User: The target is an MmcQ/YjbR family DNA-binding protein.

Target sequence: MAVIEDVRALGTQLERSYPVYVHGRLKFRVGQIVYVAFSLDESVMGFAFPKEERAALVGGDPRKFQMPSATDLRFNWVHADLASLEPAEARELVVDAWRMVVPQKLARAYDLAHPDGPG

Starting nanobody, numbered sequentially: QVQLVESGGGLVQAGDSLRLSCAASGRTGYSYSIGWFRQALGKEREFVAVISVTYGITYYTDSVKGRFTISRDNAKNTVYLQMNSLKPEDTAVYYCARKRRLVLRGSPPWDEYDYWGQGTQVTVSS

A model of the two together, with the target as the first chain:
Amino acid sequence: MAVIEDVRALGTQLERSYPVYVHGRLKFRVGQIVYVAFSLDESVMGFAFPKEERAALVGGDPRKFQMPSATDLRFNWVHADLASLEPAEARELVVDAWRMVVPQKLARAYDLAHPDGPG
Amino acid sequence: QVQLVESGGGLVQAGDSLRLSCAASGRTGYSYSIGWFRQALGKEREFVAVISVTYGITYYTDSVKGRFTISRDNAKNTVYLQMNSLKPEDTAVYYCARKRRLVLRGSPPWDEYDYWGQGTQVTVSS
């Protein structure tokens, strides 16, 4: 079972990433792009994910993953039930979302420095 | 480290089927993908199919779509490539490779695959 504390450090430590709170909800940003966001009760993690692959992700495990709200369907975004994730799984999702919002060169540098992933 | 071992290649007739296996061992992580690639004699290695092992998302190159099916057995840490209706142009050495990314986007870049198997020969005679 993952909790927000399993991924909080990544929001600070990933290159160009910083945490912010918006109306009490934690978000991770690169520049002005939000790539991870949590619900107010911290039970749901929203994360950047290609909208072209999203239906397959949700369809494969609809208890773990859900479509975003109607207003967010146009964005590369998907939801996960945080408690249904393993901590290492949650970290992998956060890093993969971060890779979508940074230059490819930076994502490659991270991969070289972390051959076994974020932990 | 991760080790990938292909098996299931052989000599078959056009129209036959084969199933290739890619057995993964070592520290595989939670979010990774296995791709199948092939290289015919005198040609560059080309993408065939990929599966997100954790989540089951798949892509295929156009020439195999409808004939090949990629699947997984997570209990055995094994990915399969079922090849039906084989043609002589499918003749190649088939490799599996691991991608440390969840996002696949069709035909992913080669430099994202960090572990490769040694290959298994598939020969389809007319």
């Amino acid at each position: 079972m993952a909790v927000i504390e399993d991924v909080r450090a990544l929001g600070t430590q990933l290159e160009r990433s910083y945490p912010v709170y918006v109306h009490g909800r934690l978000k991770f940003r690169v520049g002005q792009i939000v790539y991870v966001a949590f619900s107010l009760d911290e039970s749901v993690m929203g994360f950047a994910f290609p909208k072209e692959e999203r239906a397959a992700l949700v369809g494969g495990d609809p208890r773990k993953f859900q479509m975003p709200s109607a207003t967010d369907l146009r964005f590369n975004w998907v939801h996960a039930d945080l408690a249904s994730l393993e901590p290492a799984e949650a970290r992998e999702l956060v890093v993969d979302a971060w890779r979508m919002v940074v230059p490819q060169k930076l994502a490659r540098a991270y991969d070289l420095a972390h051959p076994d992933g974020p932990g | 480290q991760v080790q990938l071992v292909e098996s299931g290649g052989g000599l078959v007739q056009a129209g036959d089927s084969l199933r290739l296996s890619c057995a993964a061992s070592g520290r595989t992580g939670y979010s990774y993908s296995i791709g199948w690639f092939r290289q015919a004699l005198g040609k560059e290695r080309e993408f065939v199919a990929v599966i997100s092992v954790t989540y089951g998302i798949t892509y295929y190159t156009d020439s195999v779509k409808g004939r090949f099916t990629i699947s997984r057995d997570n209990a055995k840490n094994t990915v399969y490539l079922q090849m039906n209706s084989l043609k002589p142009e499918d003749t190649a050495v088939y490799y599996c490779a691991r991608k440390r990314r969840l996002v696949l986007r069709g035909s992913p870049p080669w430099d994202e695959y960090d572990y490769w198997g040694q290959g298994t020969q598939v020969t389809v005679s007319s």

All structures and binding effects discussed here are computed, not measured.

What does R101Y+R105N+P109Y do in CDR3?

Model: It underperforms in silico. Binder Tyr101 lies against target Asp96, Arg99 and Asp111, avoiding arginine's like charge near Arg99 but giving up its salt bridge to Asp111. Asn105 keeps the backbone hydrogen bond to target Glu53, and Tyr109 only grazes the target. Binder Val103 also loses its backbone bond to Asp96. The starting design remains the parent sequence.

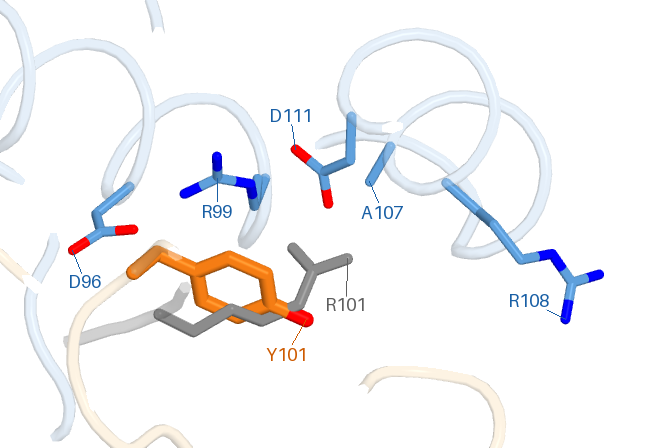
R101Y near target Asp96, Arg99 and Asp111, with the old side chain gray, the new one orange and target residues blue. These views use one predicted model apiece and draw its polar contacts as dashes; the text counts only contacts that most of the models share.

User: And Y30Q+L102F+E112R?

Model: This mutant ranks far lower, with no reliable pose. In the parent, CDR1's Tyr30 rests on target Glu86, Ala88 and Glu89, and CDR3's Leu102 on Leu93 and Asp96. Losing that ring, enlarging the leucine or reversing binder Glu112's charge could each be responsible.

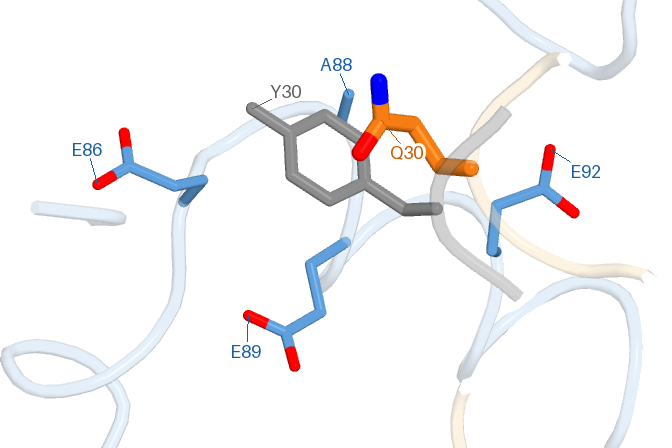
Y30Q with target Glu86, Ala88, Glu89 and Glu92.

User: What about R100N+L102K+P109D?

Model: It is predicted to weaken binding greatly, and its placement is uncertain. The parent's Arg100 hydrogen-bonds to the target backbone at Pro115 and Asp116. Asparagine has less reach, while Lys102 may put a charge beside hydrophobic target Leu93.

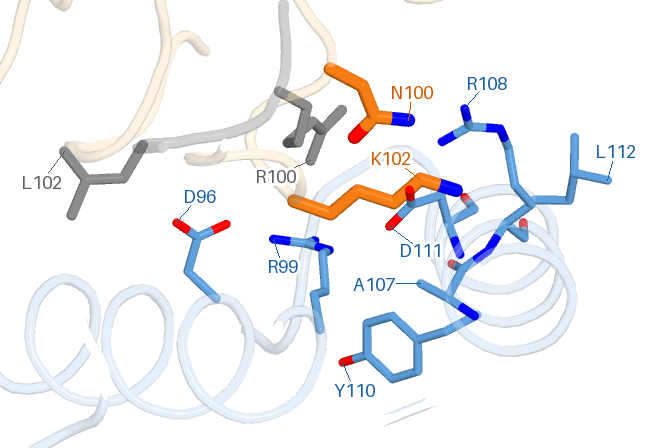
L102K and R100N, laid onto the parent's pose, near target Asp96, Arg99 and Asp111.

User: How does Y59R+R101I+R105M fare?

Model: It underperforms badly in silico, yielding no trustworthy complex. In the parent, CDR2's Tyr59 and the Arg105 backbone both meet target Glu53. Isoleucine also cannot reproduce binder Arg101's salt bridge, though no mutation can be singled out.

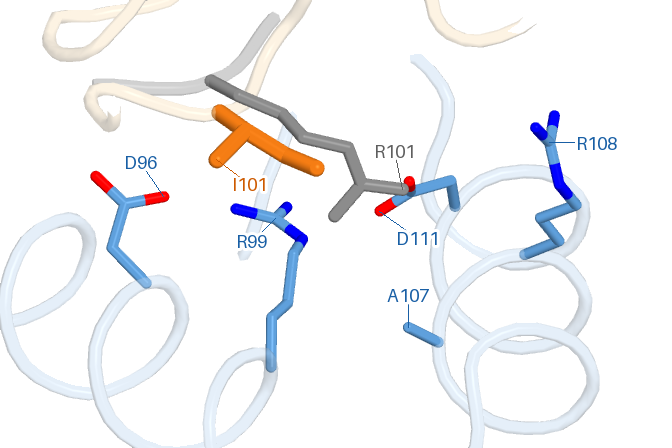
R101I with target Asp96, Arg99 and Asp111.

User: What happens with Y55L+R100T+L104Y?

Model: The mutant ranks much lower and finds no dependable binding mode. CDR2's Tyr55 normally covers target Leu57, Phe65 and Leu93 and hydrogen-bonds to Glu89. Leucine offers the hydrophobicity without the hydroxyl. The accompanying mutations alter residues that bond to the target's Pro115 loop and Glu53, so the cause stays open.

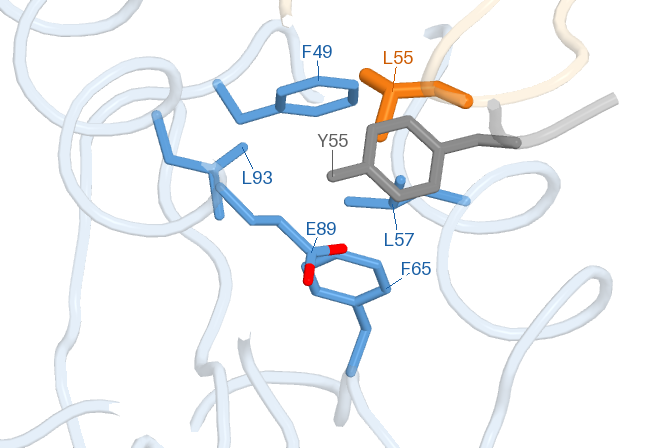
Y55L with target Leu57, Phe65, Glu89 and Leu93.

User: And Y59F+R98Y+D111N?

Model: A lower rank for this mutant. Binder Phe59 still leans on target Glu53, while Tyr98 loses arginine's faint contact with Pro115. Neutral Asn111 gives up the salt bridge from binder Asp111 to target Arg108, a plausible cost.

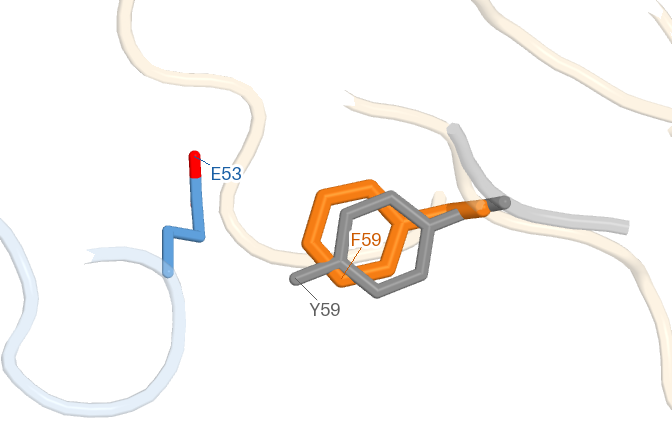
Y59F beside target Glu53.

User: What does Y30G+Y55R+L102S do?

Model: Predicted binding weakens sharply, with no credible pose. The binder sheds the ring that meets target Glu89 from CDR1 and the leucine that meets Leu93. Arg55 also brings a charge to the hydrophobic Leu57 and Phe65 patch, probably a poor match.

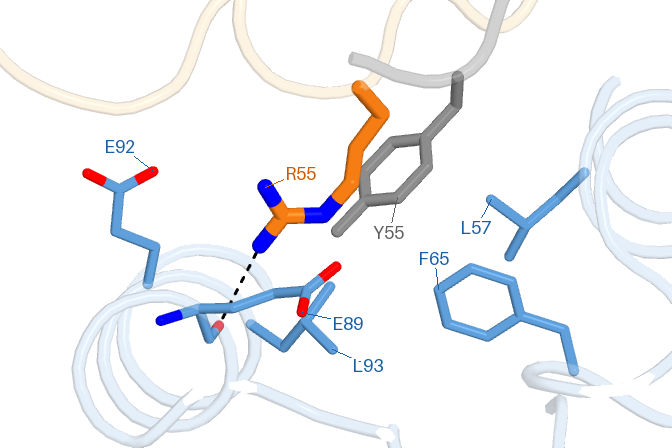
Y55R with target Leu57, Phe65, Glu89 and Leu93.

User: How about R100N+R105N+D111E?

Model: It ranks far below the parent and cannot be placed reliably. Binder Glu111 keeps the charge that pairs with target Arg108 but is longer, and the asparagines replace arginines that reach Asp116 and Glu53. Without a pose, their effects cannot be separated.

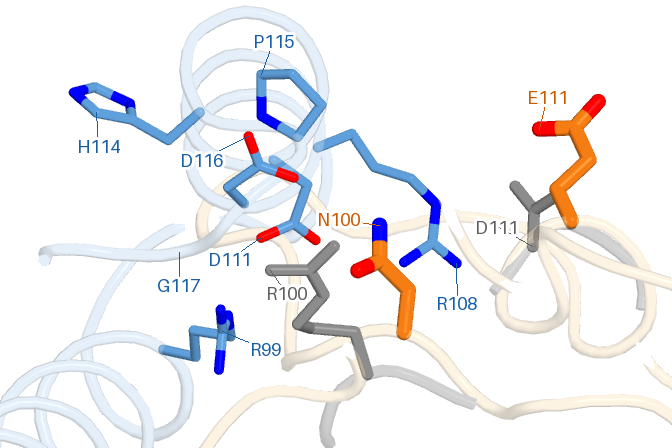
R100N and D111E, laid onto the parent's pose, near target Arg108, Pro115 and Asp116.

User: And Y55H+R100H+D111E?

Model: This mutant underperforms heavily in silico, again without a settled pose. Binder His55 is smaller and more polar than tyrosine, so it may cover target Leu57 and Phe65 poorly. The other mutations could disturb contacts with target Asp116 and Arg108.

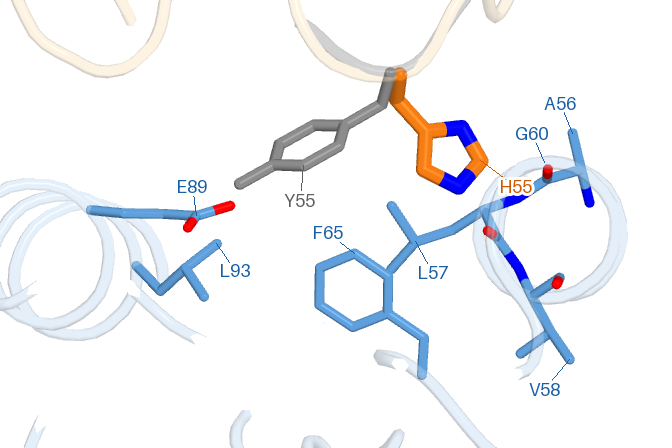
Y55H, laid onto the parent's pose, with target Leu57, Phe65, Glu89 and Leu93.

User: What about T54R+R100N+D114Y?

Model: It outperforms the parent in silico and becomes the new parent sequence. Where CDR3's Asp114 had no stable contact, Tyr114 lies against target Arg108, Asp111 and Leu112 and hydrogen-bonds to Asp111. Binder Asn100 trades the Pro115 and Asp116 contacts for a backbone bond with target Arg99, so R100N is tolerable in this company. CDR2's Arg54 makes no lasting contact. The added aromatic surface is a likely, though unisolated, contributor.

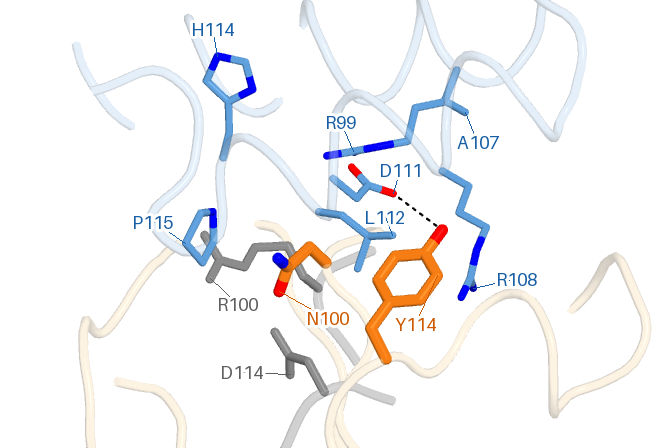
R100N and D114Y with target Arg99, Arg108, Asp111 and Leu112.

User: What does R105P do alone?

Model: It is predicted to weaken binding markedly. Binder Pro105 touches target Pro50 but loses arginine's packing and backbone hydrogen bond with Glu53. Proline has no amide hydrogen to donate and restricts the loop, which probably explains this. Binder Ile57 also slips off target Ala56 and Leu57.

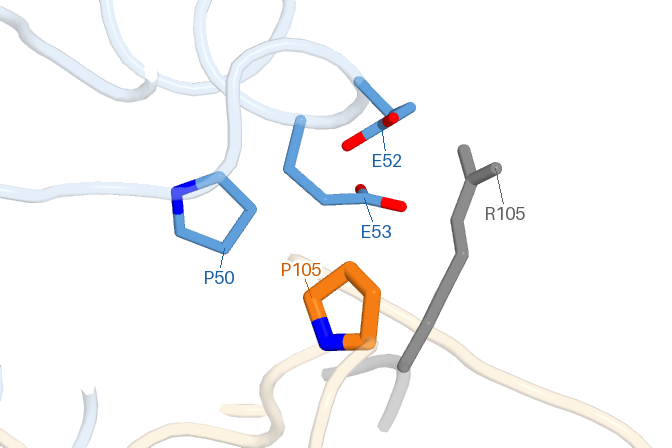
R105P with target Pro50, Glu52 and Glu53.

User: And K99L?

Model: This mutant ranks higher and takes over as the parent sequence. Neither lysine nor leucine at this CDR3 position steadily touches the target, so the effect is presumably indirect, perhaps through loop shape. Elsewhere, binder Tyr59 gains a hydrogen bond to target Glu53, and Arg101 eases its like-charge approach to Arg99.

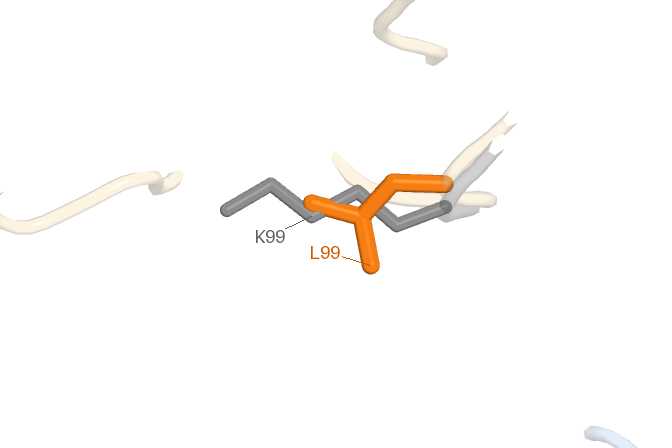
K99L, with no target residue close enough to draw.

User: How does S31G+S52N+L102G fare?

Model: It is predicted to strengthen binding, so all these mutations carry forward. Binder Gly31 and Gly102 give up packing on target Glu92 and Phe49, respectively, yet keep their backbone bonds to Glu92 and Asp96. The main chain seems to matter most there. CDR2's Asn52 has no steady contact. Binder Tyr30 loses its packing, but salt bridges form from Arg54 to target Glu92 and from Arg27 to Asp116.

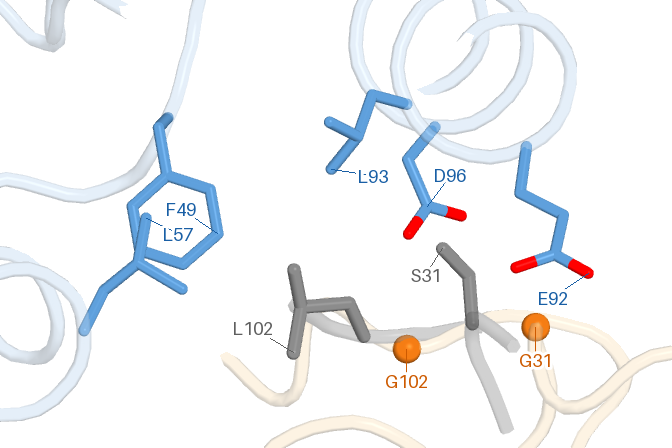
L102G and S31G with target Phe49, Glu92 and Asp96.

User: What about R98E+L104F+Y114L?

Model: It underperforms by a wide margin in silico. Binder Glu98 loses arginine's hydrogen bond to the target Pro115 backbone. Phe104 reaches target Phe49 and Asp96 but drops the backbone bond to Glu53, and Val103 loses its own to Asp96. Leu114 abandons tyrosine's patch on target Arg108, Asp111 and Leu112.

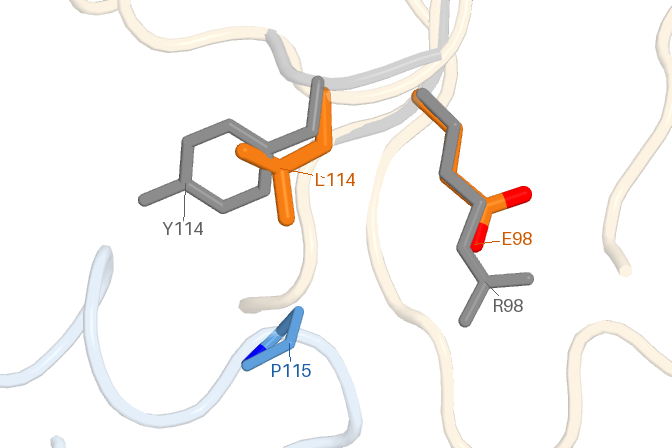
Y114L and R98E near target Pro115, with the old binder laid onto the new pose.

User: And R27P+G31T+Y114V?

Model: The mutant ranks far lower. In CDR1, Pro27 forfeits the salt bridge to target Asp116, although Thr31 still hydrogen-bonds to Glu92. Binder Val114 makes no stable contact, suggesting that it, like leucine, lacks tyrosine's reach.

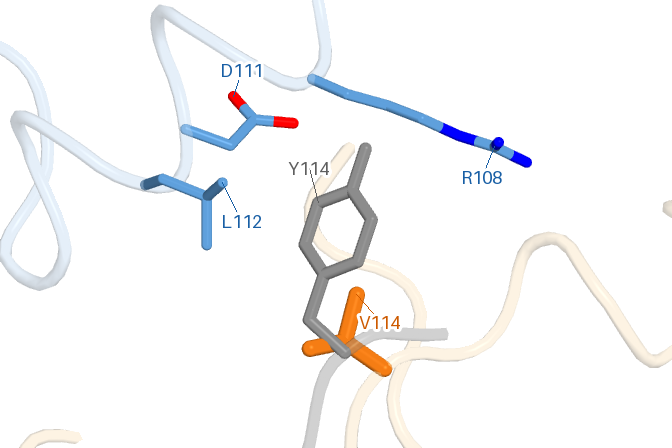
Y114V with target Arg108, Asp111 and Leu112.

User: What does E112N do?

Model: Predicted binding is much weaker. Both side chains merely brush target Gln104, so local contacts don't explain it. The interface shifts farther away: binder Arg54 loses its Glu92 salt bridge and approaches positively charged target Lys64, while Ile57 leaves target Leu57. The parent keeps Glu112.

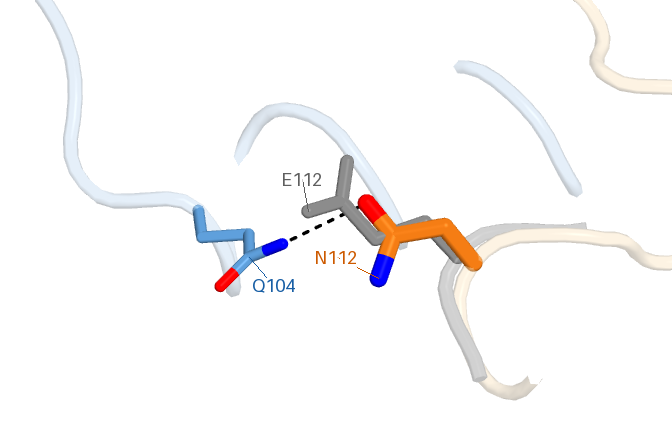
E112N beside target Gln104.

User: Which design is best overall?

Model: The one carrying S31G+S52N+T54R+K99L+R100N+L102G+D114Y. It ranks far above the start and has a confidently modelled interface.

Final sequence: QVQLVESGGGLVQAGDSLRLSCAASGRTGYGYSIGWFRQALGKEREFVAVINVRYGITYYTDSVKGRFTISRDNAKNTVYLQMNSLKPEDTAVYYCARLNRGVLRGSPPWDEYYYWGQGTQVTVSS

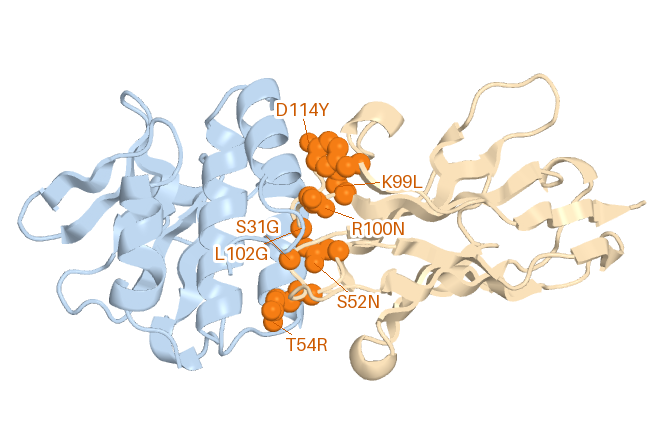
The final complex, with the target pale blue, the binder pale orange and side chains that differ from the start as orange spheres.

User: What does this target want from a binder?

Model: The predictions favor a CDR3 whose backbone at positions 102 to 105 hydrogen-bonds to target Asp96 and Glu53. Glycine suffices at 102, and hydrophobic Val103 meets target Phe49 and Pro50.

Around that core, they favor aromatic side chains: Tyr55 on target Leu57, Phe65 and Leu93, with a hydrogen bond to Glu89, and Tyr114 on Arg108, Asp111 and Leu112. Binder Ile57 adds hydrophobic packing on Ala56 and Leu57. Arginines at 27 and 54 pair with target Asp116 and Glu92, and Arg98 reaches the Pro115 backbone. Binder Leu99 and Glu112 are preferred despite little direct contact.

The clearest things to avoid are proline at 105 and asparagine at 112. Replacing Tyr55 or shrinking Tyr114 also looks unfavorable, though that evidence comes only from combined mutations.